A minibinder against bacterial calpastatin

The starting design is a 64-residue minibinder that lays its second and third helices across the target, a bacterial protein annotated as calpastatin, with the loop before them reaching further along the surface.

Target: MNDTFDLNRFIDAQRAVYPDVLEELRSGRKRSHWMWFIFPQLAGLGHSETARFYAISGAAEATAYLNNPLLGARLLECTRTVLEHSGQSAKAMFGTPDDMKLRSCTTLFANVAPEQMCFQQVLDRFFHGDSDEKTIALLEHPL

Starting design: MRRRNDDDDYWSAEAEEREEEEMLAELRARLERRLRRGDLDDADIEAFLRLIRFLERDAARRRR

The predicted pose of the binder on its target:
């Protein structure tokens, strides 16, 4: 299997936890740590080795992530599950800073896949339509 | 209403290192629980161990 971006790093990490991730999201409250490989963020935002390891390198990798039949389906499933809890704040569901990681992730994927309405819907319903400006800047001016 | 802090306090290296240590503890506990139940196949176990070993190596580098 071709893996130009090493997307298997996400698949491997998710294999350990994915049923628990869905259970927590369906309950409306994140109870454990999995943001970096379930709602990945663009490179240039995180500081630790783990954050950098799971960072999305750019628009081409984000597109490949969505086109991966497992990873793309899971990201859409998780995002749509978040939208089922639009009556809560992102802070109540995720805590801080994971609420901000959600904004960064959905900004990235709304930008590279605007036909997937759920990403912009998260921004609209949980973040007043406000994109993560750092993510936008990094997409416009890649490192 | 509190000022939103979406910069250094939320994304600092120190906060991320704490998250990594907490994640490692969670993964170890989850693996132990699943092993006792006997509901893991070999690929599941390998996935847990790869992630645990990755986090342990990162933690070891920081302690140097």
């Amino acid at each position: 299997m071709n893996d130009t971006f090493d997307l298997n790093r996400f698949i491997d990490a998710q294999r350990a936890v994915y049923p628990d991730v869905l259970e927590e999201l369906r309950s409306g409250r994140k109870r454990s740590h999995w943001m970096w490989f379930i709602f990945p963020q663009l490179a240039g935002l995180g500081h630790s080795e783990t954050a950098r390891f799971y960072a999305i390198s750019g628009a081409a990798e984000a597109t490949a992530y969505l086109n991966n039949p497992l990873l793309g389906a899971r990201l859409l499933e998780c995002t749509r599950t978040v939208l089922e809890h639009s009556g809560q704040s992102a802070k109540a569901m995720f805590g801080t800073p994971d609420d901000m990681k959600l904004r960064s992730c959905t900004t990235l994927f709304a930008n590279v896949a605007p036909e997937q309405m759920c990403f912009q819907q998260v921004l609209d319903r949980f973040f007043h339509g406000d994109s993560d400006e750092k993510t936008i800047a990094l997409l416009e001016h890649p490192l | 209403m509190r000022r939103r802090n979406d910069d250094d306090d939320y994304w600092s290296a120190e906060a991320e290192e704490r998250e990594e240590e907490e994640m490692l503890a969670e993964l170890r506990a989850r693996l132990e629980r699943r092993l006792r139940r006997g509901d893991l196949d070999d690929a599941d176990i390998e996935a847990f161990l790869r992630l645990i070993r990755f986090l342990e190596r990162d933690a070891a580098r920081r302690r140097r």

All the structures and binding effects here come from computational prediction, not from experiments. Substitutions always name binder residues, and the partners they touch are the target's.

We begin with Tyr10Phe and Glu16Ser. Loop residue Tyr10 lies against the target's Thr96 and Pro97, while Glu16, in the second helix, hydrogen-bonds to His47 and Ser48. The predicted effect is that binding gets weaker. Phe10 touches Pro97 and Met100, but Ser16 only grazes the target, probably too short to make those bonds.

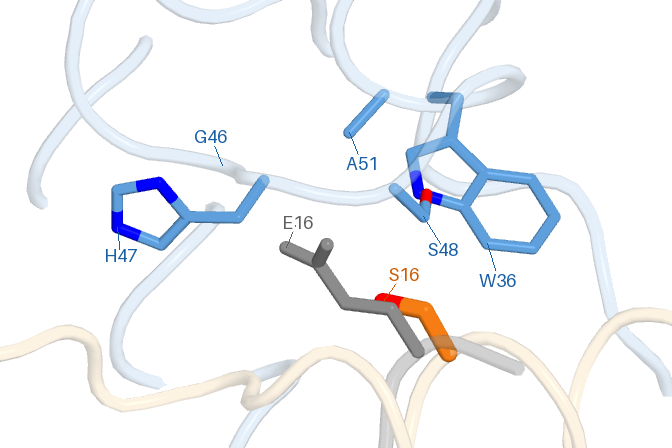
Glu16Ser near target His47 and Ser48, with the old side chain gray, the new one orange and target residues blue. Throughout, dashed lines are the polar contacts of just the one model drawn; the discussion ignores those that don't recur across predictions.

The next candidate pairs Glu16Met with Glu26Ile, replacing that same glutamate and another that hydrogen-bonds to target His33. Here, predicted binding gets worse. Met16 touches Ser48 and Ile26 touches Ser32, but neither greasy side chain replaces the hydrogen bonds, which may explain the loss.

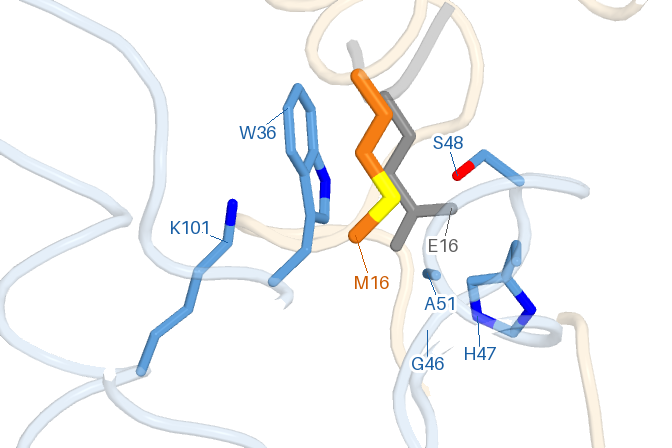
Glu16Met beside target Trp36, His47 and Ser48.

Glu16Met returns with Arg33Thr, Arg50Gly and Phe54His. Arg33 has no lasting partner; in the third helix, Arg50 forms a salt bridge with target Asp12, and Phe54 meets Thr50 and Phe53. For this variant, binding is expected to be weaker than the start's. The salt bridge and Glu16's hydrogen bonds vanish, and His54 keeps only Phe53, so the blame may be shared.

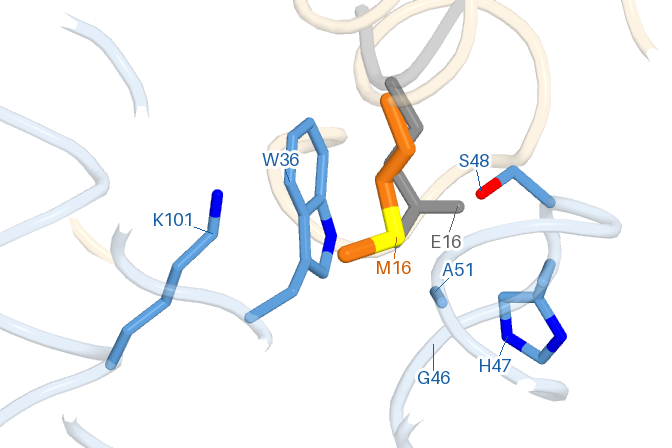
Glu16Met near target Gly46 and Ala51.

Now take Arg3Ser, Trp11Tyr, Leu27Tyr and Asp44Glu. Arg3 is free, Trp11 nestles against the target's Leu45, Lys101 and their neighbors, Leu27 brushes Val17, and Asp44 pairs with Arg15. The set improves predicted binding and becomes the current lead. Tyr11 keeps a backbone bond to His47, Glu44 lies along Arg15 and Ala16, and Tyr27 rests on Val17 while hydrogen-bonding to the His33 backbone. Tyrosine's reach and hydroxyl may help at 27, though no substitution is isolated.

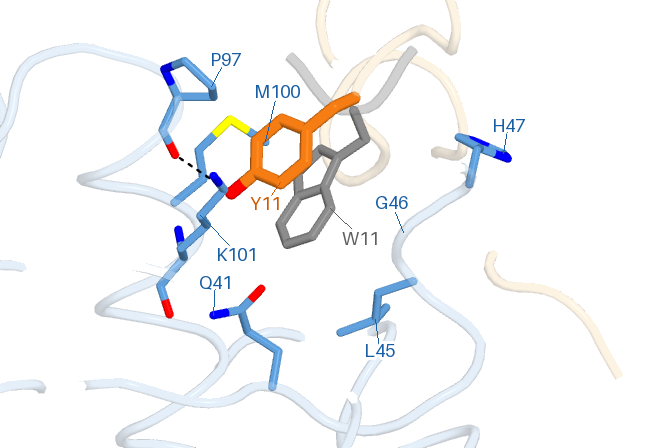
Trp11Tyr among target Leu45, His47 and Lys101.

Ala47Ser changes a third-helix residue facing target Asp12 and Arg15. The way I read the prediction, it is a gain for binding, and we carry it forward. The partners are unchanged, so contacts don't explain it; perhaps a small hydroxyl suits these charged neighbors.

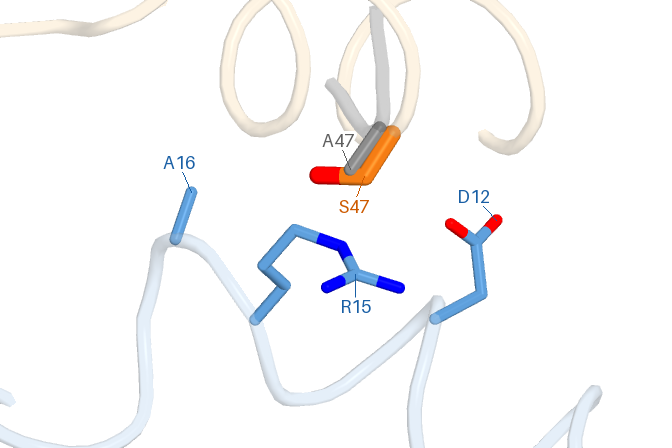
Ala47Ser facing target Asp12 and Arg15.

Next come Glu20Val and Arg30Tyr, in the second helix. Glu20 hydrogen-bonds to target Ser48 and Thr50, and Arg30 forms a salt bridge with target Asp20. Binding is predicted to weaken. Val20 retains only a contact with Trp36, and Tyr30 trades the bridge for a hydrogen bond, so lost polar interactions are a plausible cause.

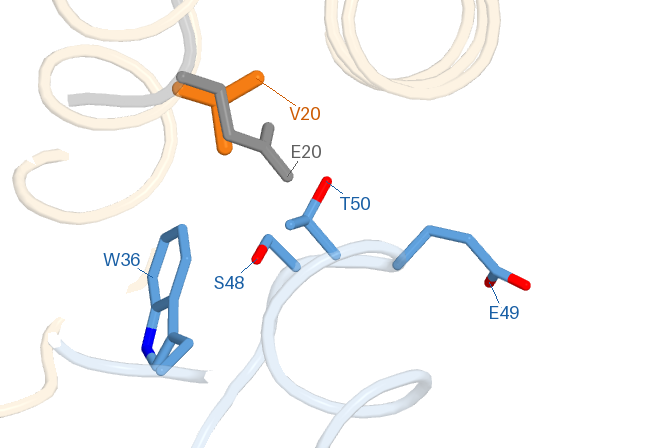
Glu20Val near target Trp36, Ser48 and Thr50.

Asn5Phe and Arg62Asn alter residues near the binder's ends, neither with a steady partner. With this pair, predicted binding stays about where it was, and we keep the current lead. Phe5 reaches target Arg103 and Asp130, apparently to little benefit.

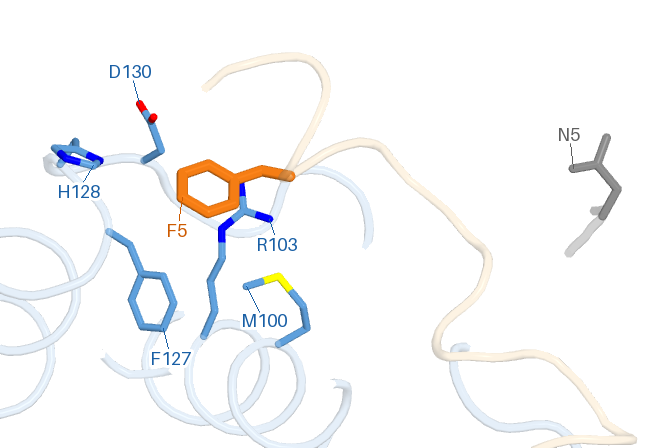
Asn5Phe near target Arg103 and Asp130, with the old binder overlaid on the new pose.

Consider Glu20Asn, Met23Leu, Leu55Gln and Asp58Gln. Alongside Glu20's hydrogen bonds, Met23 contacts the target's His33, Trp36 and Phe37, Leu55 skims Thr50, and Asp58 touches Glu49. Binding is expected to be far weaker than the current lead's. Asn20 and Gln55 both bond to Thr50, but Asn20 loses Ser48 and Trp36, and Leu23 loses Phe37. Shorter side chains probably fit this partly aromatic patch poorly.

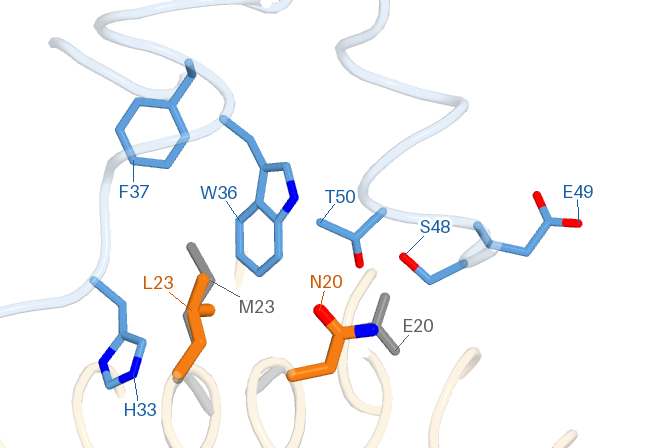
Glu20Asn and Met23Leu around target Trp36, Phe37 and Thr50.

In Asp9Glu with Arg34Ala, the old aspartate pairs with target Lys134, and the arginine bonds to the backbone of Ala16. The pair weakens modelled binding. Neither replacement holds a contact, and either loss could be responsible.

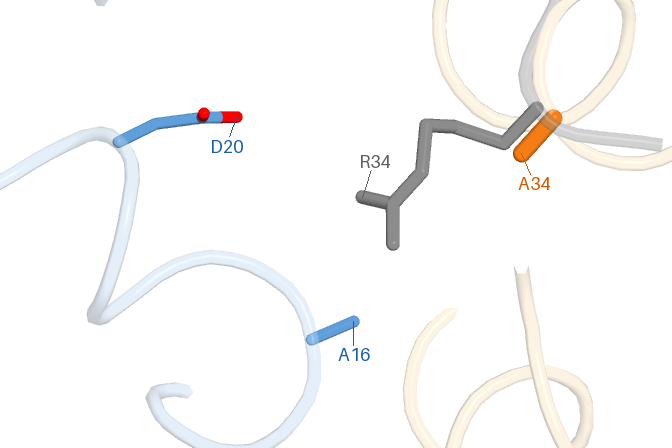
Arg34Ala near target Ala16 and Asp20.

Ser12Asn and Ala13Leu sit where the loop enters the second helix, with Ser12 grazing target His47 and Ala13 resting against it. As I read it, this is a predicted gain, and both join the current lead. Asn12 still only grazes, while Leu13 spans His47 and Ser48, so the added packing is the likelier contributor.

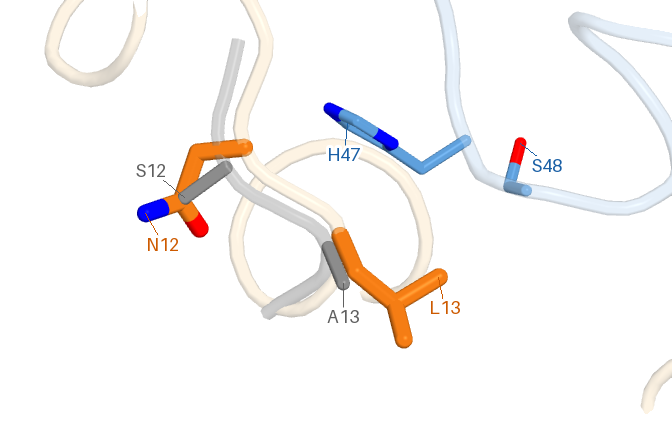
Ser12Asn and Ala13Leu beside target His47 and Ser48.

Then we have Tyr10Pro and Phe48Leu. Tyr10 now touches target Thr96 and Met100, and Phe48 covers Ala16 and Val17. The computed effect is that binding gets neither stronger nor weaker, so the lead stands. Pro10 keeps Met100 and Leu48 keeps Ala16, suggesting that neither ring is essential.

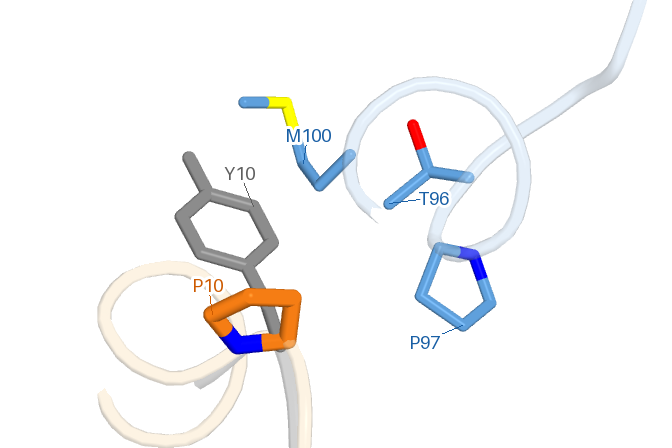
Tyr10Pro near target Thr96, Pro97 and Met100.

Ala43Glu replaces a third-helix residue just within reach of target Arg15. Predicted binding hardly moves, and the substitution is left behind. Glu43 does form a salt bridge with Arg15, but exposed ion pairs often barely repay the cost of shedding water.

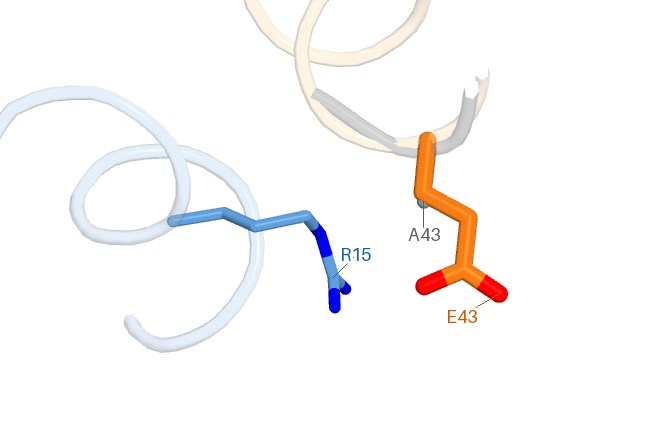
Ala43Glu beside target Arg15.

Another candidate combines Glu16Ser, Glu20Arg, Arg34Met and Phe54Met. The glutamates share target Ser48, Arg34 bonds to Ala16, and Phe54 meets Thr50 and Phe53. For this variant, binding is expected to be much weaker. The binder shifts, and although Met54 stays in contact, the other replacements make little or none. Removing both glutamates plausibly unseats the helix.

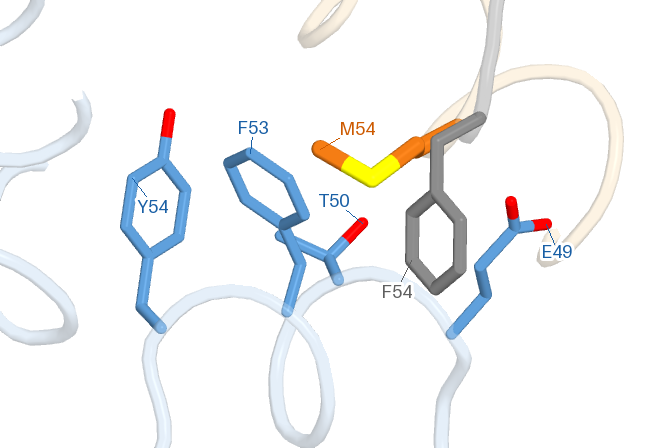
Phe54Met near target Glu49, Thr50 and Phe53, with the old binder overlaid on the new pose.

Ser47Asn revisits the position facing target Asp12 and Arg15. It weakens predicted binding. Again the partners stay the same, leaving the cause unclear, though asparagine may be too bulky here.

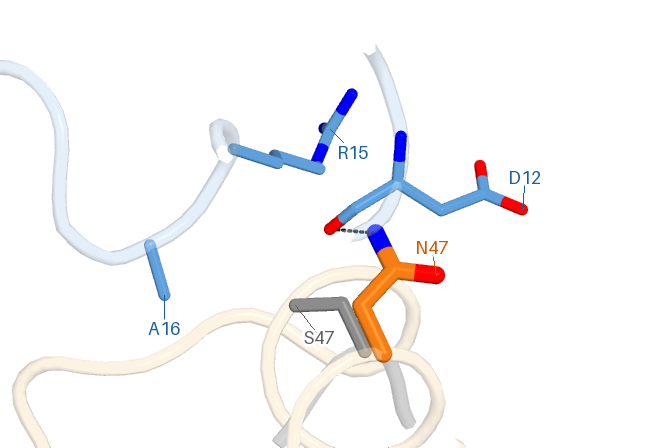
Ser47Asn facing target Asp12 and Arg15.

Now we take Leu13Lys, Glu16Leu, Met23Phe and Glu44Arg. The first two old residues contact target His47 and Ser48, Met23 lies against the aromatic patch, and Glu44 runs along Arg15. I read this as a large predicted loss. Lys13 disengages, Leu16 keeps only Trp36, Phe23 loses Trp36, and Arg44 puts positive charge beside Arg15. Any of these could contribute.

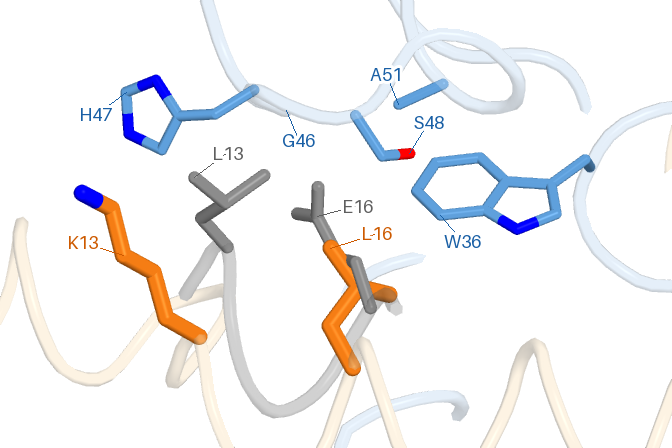
Glu16Leu and Leu13Lys near target Trp36, His47 and Ser48.

Glu44Tyr alone changes the residue lying along target Arg15 and Ala16. The predicted effect is that binding gets far weaker. Tyr44 keeps only Ala16, and the binder's Arg30, Arg34 and Ser47 also lose contacts. An acid probably suits Arg15, whereas a bulky ring may disturb its neighbors.

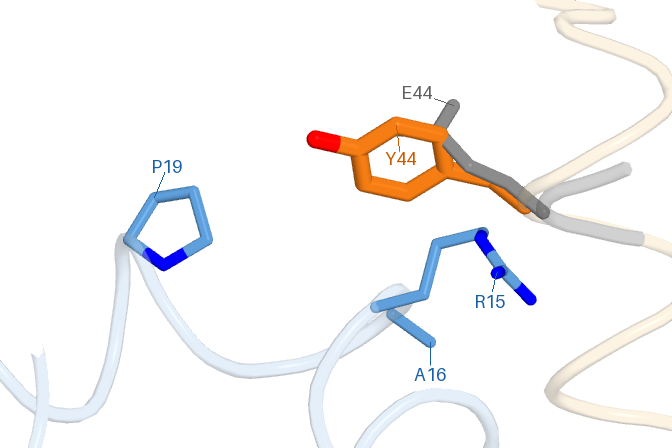
Glu44Tyr near target Arg15, Ala16 and Pro19.

With Leu13Pro and Glu19Leu, we replace the leucine against target His47 and Ser48 and a glutamate that pairs with Lys101, close to Asp98. Modelled binding gets worse. Pro13 loses Ser48, and Leu19 stays against His33 and Trp36 but gives up the salt bridge. Relieving repulsion from Asp98 apparently doesn't compensate.

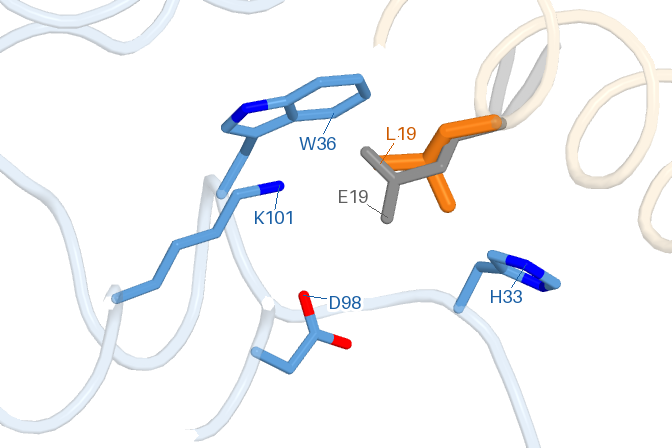
Glu19Leu among target His33, Trp36, Asp98 and Lys101.

Take Tyr10Lys, Tyr11Asn, Glu20Lys and Glu22Asp. Tyr10 touches target Thr96 and Met100, Tyr11 contacts Leu45 and Lys101 and bonds to His47 and Ser104, Glu20 bonds to Ser48 and Thr50, and Glu22 to His33. Binding is expected to fall far below the current lead's. Both loop replacements lose contact, while Lys20 and Asp22 merely brush the surface, probably loosening loop and helix together.

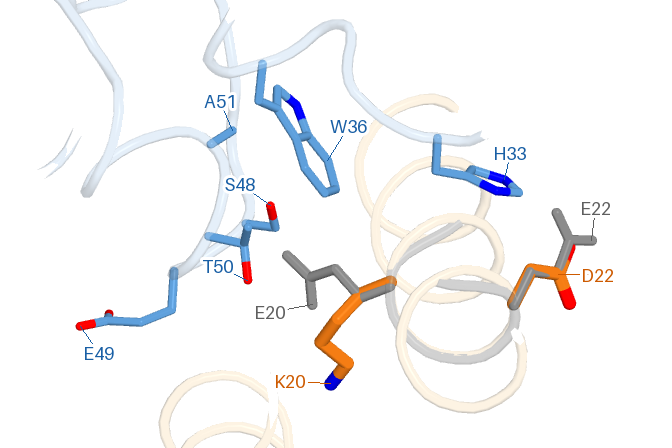
Glu20Lys and Glu22Asp near target His33, Trp36 and Thr50.

The best design overall carries Arg3Ser, Trp11Tyr, Ser12Asn, Ala13Leu, Leu27Tyr, Asp44Glu and Ala47Ser. It is predicted to bind far better than the start, with a confidently modelled interface.

Final design: MRSRNDDDDYYNLEAEEREEEEMLAEYRARLERRLRRGDLDDAEIESFLRLIRFLERDAARRRR

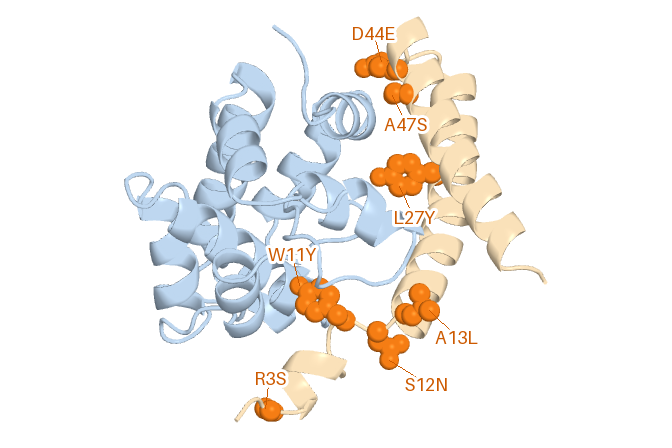
The final complex, with the target pale blue, the binder pale orange and side chains that differ from the start as orange spheres.

So what does this target want? The predictions favor glutamates at binder positions 16 and 20, hydrogen-bonding to the target's His47-to-Thr50 stretch. Every candidate replacing either fares worse, though always with other substitutions present. On similarly shared evidence, they favor tyrosine at 11 and 27, leucine at 13, methionine at 23 against the aromatic patch, glutamate at 19 for Lys101 and at 22 and 26 for His33, and arginines at 30, 34 and 50 for Asp20, Ala16 and Asp12.

The most direct evidence lies beside the target's Arg15, where the predictions favor glutamate over tyrosine at 44, and serine over alanine or asparagine at 47. They argue against bulk in those two places and against trading the central glutamates for short, greasy or positive side chains, and they show little reward for extra contacts at the edges.